# Reading a nanobody interface with bacterial plastocyanin, edit by edit

The target was a bacterial plastocyanin: MQFHPLLVAGAVVLASLPAAAAEHVLAQKGKAFSVKKLQVKVGDTVKFVNEDPFAHNVFSLSDAKSFDLGSFGQGGSKTVTLDKPGTVEVECAVHPDMRMVIEVGK

The starting binder was a 123-residue nanobody (VHH): EVQLLESGGGEVQPGGSLRLSCAASGFLLSESTNSWYRQAPGKQREWVSTIFADGNTAYAESVKGRFTISRDNAKNTLYLQMSSLRAEDTAVYYCATVIPFPIPDGIITRKYWGQGTLVTVKP

This is the structural model for those sequences.
């Protein structure tokens, strides 16, 4: 007599999915960024929303991410993708005291 | 090679006018953020005005209504038209530009400064 014990010793491999890239939304209001420092991960985006009744700009001379996104008026926005780890200093070309730092981690 | 060459500075009476020029070479002003700064003796350099690639302009409160920034794209030259000049406008004026350069793996952005041109408003 043959027994048919179907023992399926399946190793359930739980593949951890990589975390989805996040979008970080910051305001520019009162000639200031809504935070002075933001921690993000490589692949994340940052969206700068102008909540002032005059134009703003965002630019960075940093090696980790270098950009000038031009000017945008009230209610407008600009987006940057952080694709390398490092420190990204962000400024506004028309408001010299407007500064923030994005720290990009793996 | 990027070069910025200011001219047009000089002595002027109060209430007078001057036009500063900044001739650019090695890049297009129309594709960069262009600014004027000034530095009075013994003071920190301060922002005066900016014109963006899309033509939008901004001014420091101390110069609004008296100074006009403009750009001639055909001549690749930035201007600052100054009027109603006052003693507090005495300074070395600098043009500066923030230039995005395309590279194979993205963009590298650099800021460049001119040598400065002196504006003196007599008492």

The site lay in the target's loops. In the starting model, binder W47, T50 and A58 gathered around target V94, with binder F52 alongside. Binder T33 hydrogen-bonded to target D68, and binder D54 and N56 to target S71. CDR3 covered target F59, L61, S66 and F67.

Nanobody numbering is sequential along the chain, and every edit is on the binder. All structures and binding outcomes here were computed predictions, with nothing measured. Each mutant was compared with the reference, meaning the best design up to that point.

## V98L

V98L in CDR3 ranked far better and became the reference. Leucine lay against target F59 and D68 just as valine had, while binder T109 lost its contact with target L61 and its hydrogen bond to the F67 backbone. The longer side chain may have filled the space beside F59 better, but the contacts alone did not explain the gain.

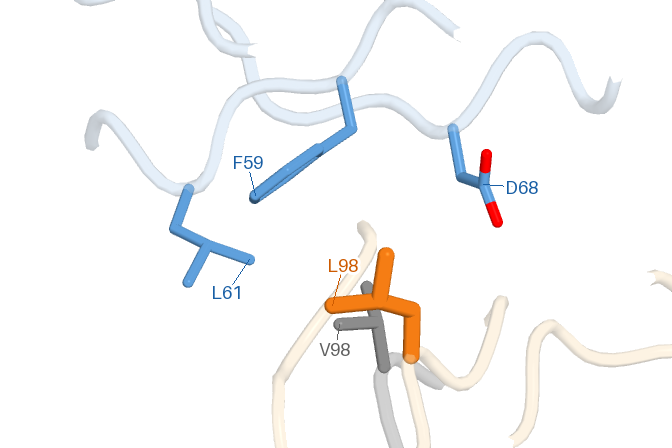
V98L near target F59, L61 and D68, with the old side chain gray, the new one orange and target residues blue. Throughout, dashed lines are the polar contacts of just the one model drawn; the text follows the consensus of the predictions, so the two can differ.

## T109S

Computed binding went down sharply with T109S in CDR3. Threonine had rested against target S66 and F67, with a backbone hydrogen bond to S66, but the mutant could not be placed reliably. Serine lacks threonine's methyl group, suggesting that nonpolar bulk mattered here.

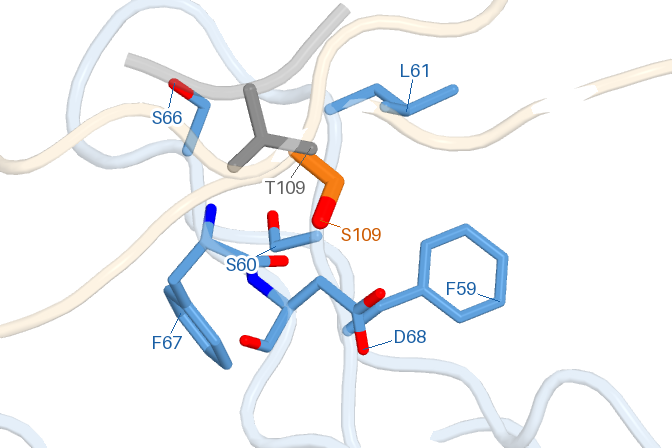
T109S laid onto the reference pose, near target L61, S66, F67 and D68.

## T109V

T109V was expected to be a much stronger binder and was carried forward. Valine kept the backbone hydrogen bond to target S66 and contacted L61, F67 and D68, while binder L98 lost touch with D68. Replacing threonine's hydroxyl with a methyl preserves the branched shape, and probably suited the nonpolar surface nearby.

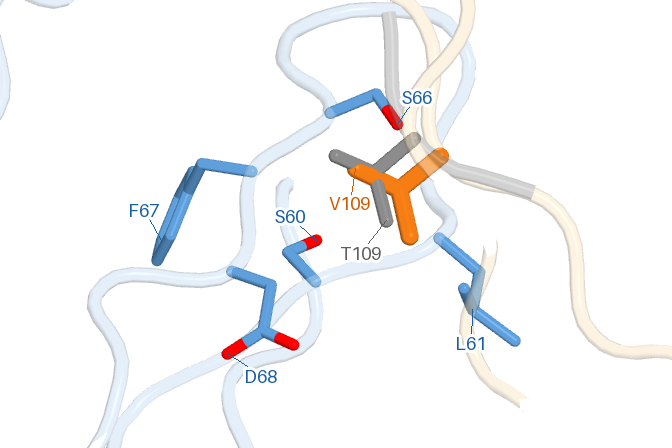
T109V among target S60, L61, S66, F67 and D68.

## R110E

R110E in CDR3 was predicted to be tolerated, leaving the reference unchanged. The arginine's initial salt bridge to target D63 had already faded to a glancing contact. Glutamate only brushed target L61, and binder V109 gained contact with target S66. A neutral result for a charge reversal suggested that the charge contributed little.

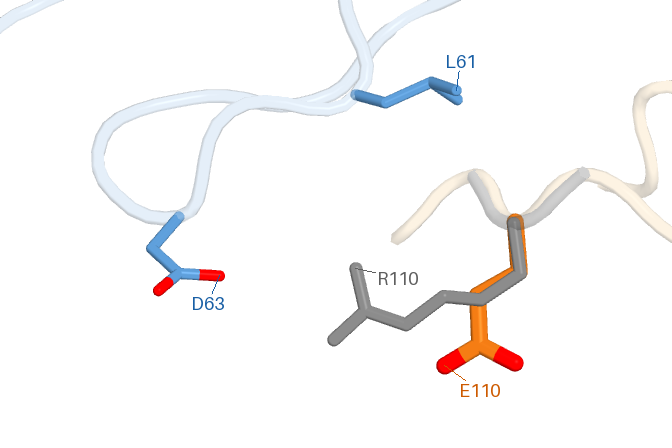
R110E beside target L61 and D63.

## R110M

The R110M mutant ranked about level with the reference and was not kept. Arginine had skimmed target L61 and D63, and methionine skimmed only L61. A hydrophobic side chain apparently found little to bury itself against.

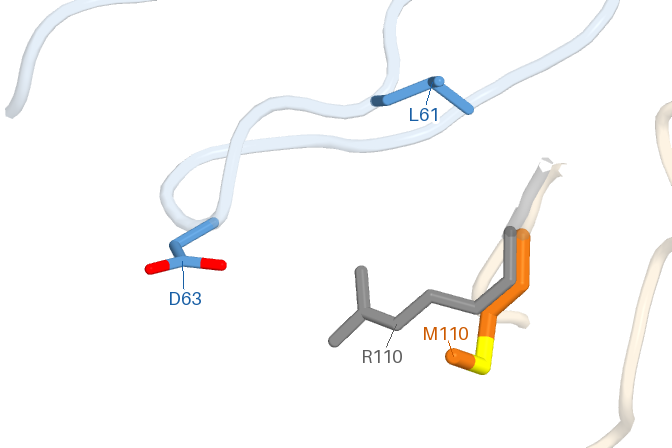
R110M beside target L61 and D63.

## D54Y

D54Y in CDR2 was predicted to be very damaging. Aspartate had hydrogen-bonded to target S71, which tyrosine hardly touched. A short carboxylate is a good hydrogen-bond acceptor, and the large ring probably could not reproduce its geometry.

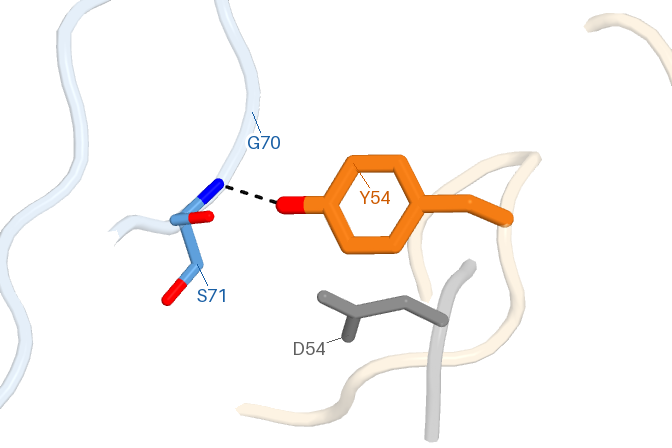
D54Y next to target G70 and S71.

## T33V, D54W and I108Y

Combining T33V, D54W and I108Y gave a mutant that ranked far worse. In the reference, binder T33 and D54 had hydrogen-bonded to target D68 and S71 respectively, while binder I108 grazed target S66. No trustworthy complex emerged for the mutant. Removing both polar partners was a plausible cause, though no single edit could be blamed.

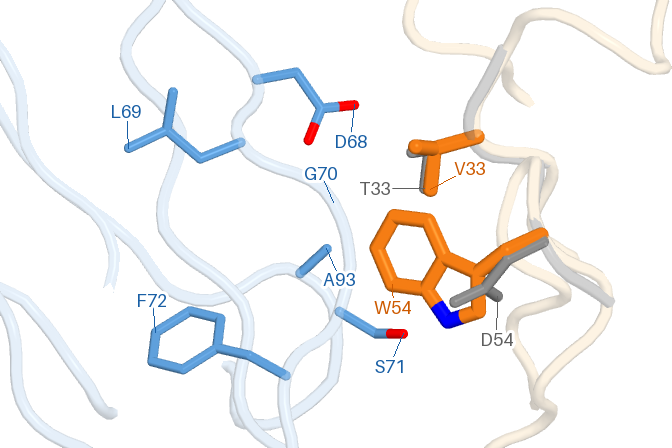
D54W and T33V laid onto the reference pose, near target D68, G70, S71 and A93.

## V109L

Computed binding was essentially unchanged by V109L, so valine stayed. Leucine retained the backbone hydrogen bond to target S66 and the contacts with L61 and D68, trading F67 for F59. Binder I107 also settled against target S66. The position seemed to accommodate either aliphatic shape.

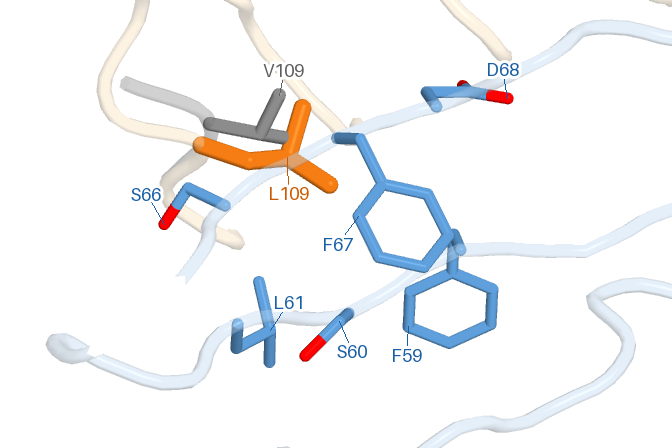
V109L among target F59, L61, S66, F67 and D68.

## T50I, D54T and N56S

The CDR2 mutant carrying T50I, D54T and N56S was expected to be a much weaker binder. Position 50 shifted from target V94 to A93, and neither T54 nor S56 kept the hydrogen bond to target S71. Binder F52 and A58 also lost target A93 and V94, respectively. The loop may have sat differently as a whole, with each edit's share unresolved.

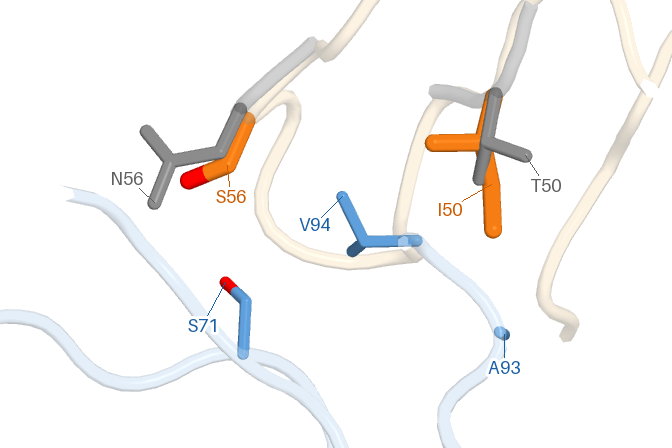
T50I and N56S with target S71, A93 and V94.

## T50S, N56G and R110S

Together, T50S, N56G and R110S sent computed binding down steeply. Serine at 50 only grazed target V94, where threonine had fitted closely, and glycine at 56 gave up the hydrogen bond to target S71. The unedited binder D54 lost its S71 bond too, and F52 lost target A93, although binder I108 gained target S66. Since position 110 stayed peripheral and had tolerated other edits, the CDR2 changes were the likelier cause.

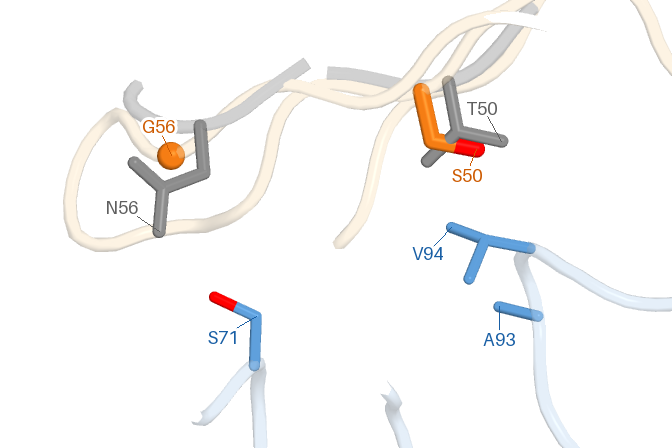
T50S and N56G with target S71, A93 and V94.

## V109F

V109F ranked worse than the reference. Phenylalanine preserved the backbone hydrogen bond to target S66 and still met F67 and D68, but lost L61, while binder I108 picked up S66. A rigid aromatic ring probably fitted this surface less well than valine or leucine.

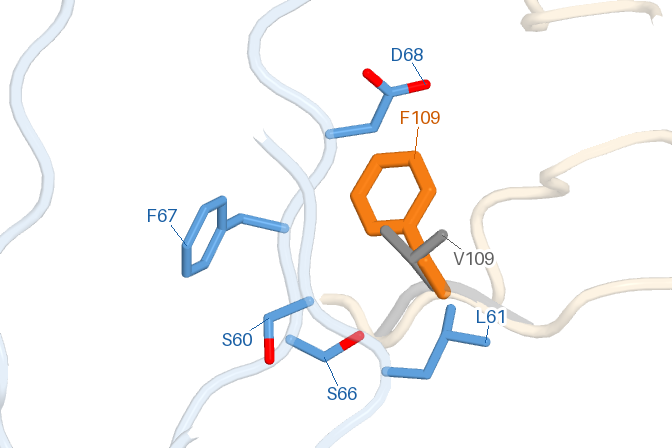
V109F among target S60, L61, S66, F67 and D68.

## L98P

L98P was predicted to be severely damaging. Leucine had leaned on target F59, whereas the proline mutant had no dependable binding arrangement. Proline restricts the backbone and removes its amide hydrogen, so it may have distorted the base of CDR3 as well as shortening the reach toward F59.

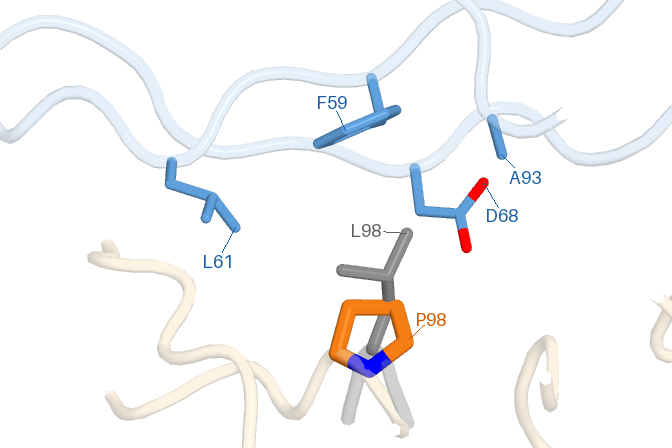
L98P laid onto the reference pose, near target F59, L61, D68 and A93.

## F52Y

With F52Y in CDR2, the nanobody was expected to be a far weaker binder. Phenylalanine had nestled among target N57, G70, S71, A93 and V94, and the mutant's placement was too uncertain to assign contacts. Tyrosine adds only a hydroxyl, which suggested that this enclosed spot lacked the room or a polar partner for it.

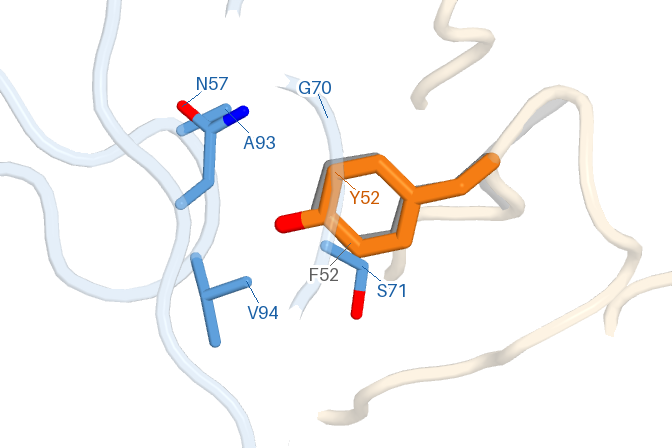
F52Y among target N57, G70, S71, A93 and V94.

## N56V, I99V and I107H

Computed binding went up with N56V, I99V and I107H, and all three entered the reference. Valine at 56 replaced the hydrogen bond to target S71 with close packing against it. Position 99 had no persistent target contact before or after, and position 107 remained marginal, brushing target S66 but no longer F67. Binder V109 gained contact with S66. The new packing may have helped, but none of these edits was tested alone.

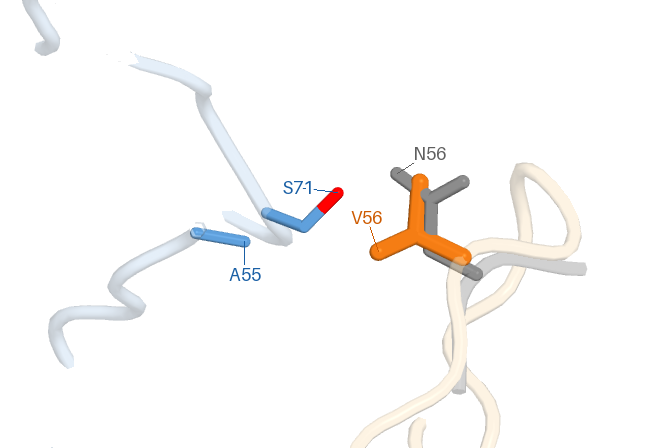
N56V beside target A55 and S71.

## T33L

T33L in CDR1 ranked worse than the updated reference. Leucine touched target D68 and A93 but could not make threonine's hydrogen bond to D68. Binder F52 also lost A93, and binder V109 lost D68. The larger nonpolar side chain probably deprived the aspartate of a partner while crowding its neighbours.

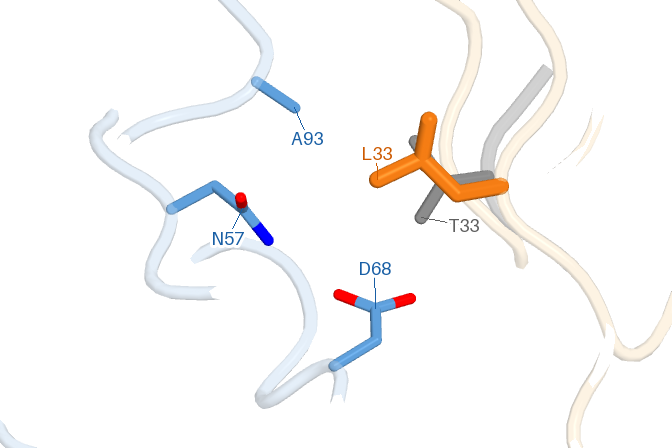
T33L near target N57, D68 and A93.

## T50S, L98I and R110Q

The combination of T50S, L98I and R110Q was predicted to be damaging. Serine at 50 again loosened the contact with target V94. Isoleucine at 98 kept target F59 and added D68, which binder V109 lost, while position 110 still only skimmed target L61. Either the missing methyl at 50 or the altered branching at 98 could have been responsible.

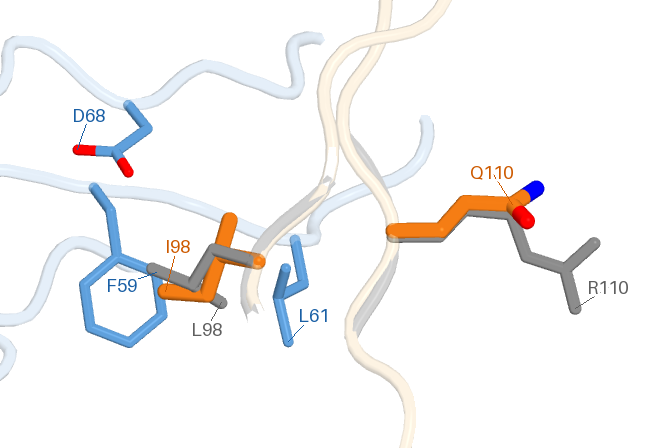
L98I and R110Q with target F59, L61 and D68.

## L98F, V109W and R110N

The mutant with L98F, V109W and R110N ranked far worse. Its contacts offered no explanation: F98 still met target F59, W109 kept target S66, F67 and D68 along with the backbone hydrogen bond, and N110 remained at the fringe of target L61. Two large rings may have strained the fit, consistent with the V109F result.

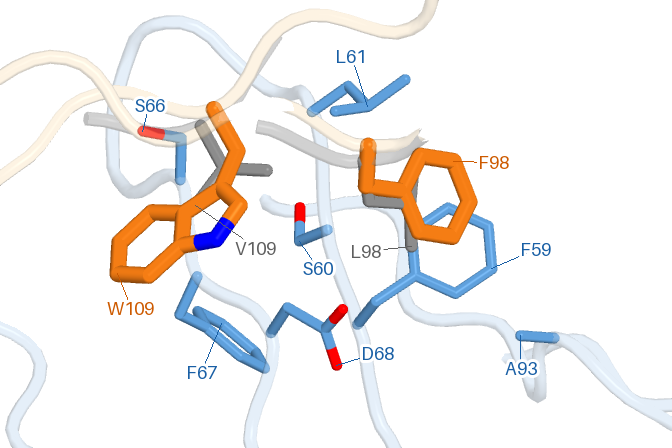
V109W and L98F with target F59, L61, S66, F67 and D68.

## The resulting design and what the target wanted

The best design carried V98L, T109V, N56V, I99V and I107H. It ranked far better than the start and had a confidently predicted interface.

Its sequence was: EVQLLESGGGEVQPGGSLRLSCAASGFLLSESTNSWYRQAPGKQREWVSTIFADGVTAYAESVKGRFTISRDNAKNTLYLQMSSLRAEDTAVYYCATLVPFPIPDGHIVRKYWGQGTLVTVKP

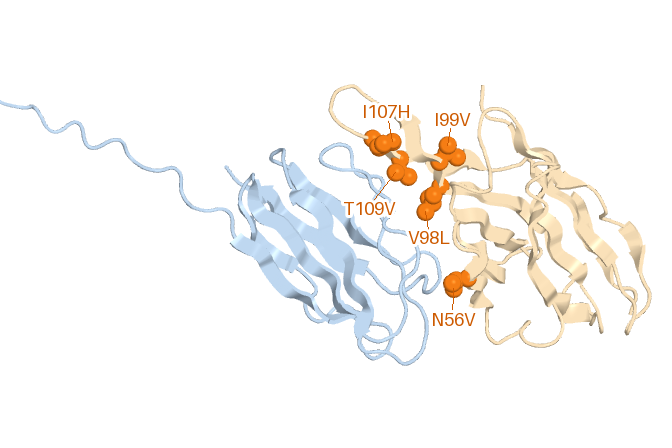
The whole final complex, with the target pale blue, the binder pale orange and side chains that differ from the start as orange spheres.

In CDR3, the predictions favored moderately sized aliphatic side chains: leucine at 98 against target F59, and valine or leucine at 109, with its backbone hydrogen-bonded to target S66. Proline at 98 and serine or phenylalanine at 109 were disfavored. Position 110 accepted acidic and nonpolar replacements without benefit.

In CDR1 and CDR2, they favored phenylalanine at 52 and small polar side chains at 33 and 54, with threonine serving target D68 and aspartate serving target S71. Valine at 56 and threonine at 50 were supported only by mutants with several edits. Binder W47 and A58 against target V94, and binder K111 against target L61, completed the interface but were never varied.

Overall, the predictions favored a close fit over added bulk. The changes they argued against were a hydroxyl on the ring at 52, large side chains in place of the hydrogen-bond partners at 33 and 54, and aromatic rings where a compact aliphatic residue already fitted.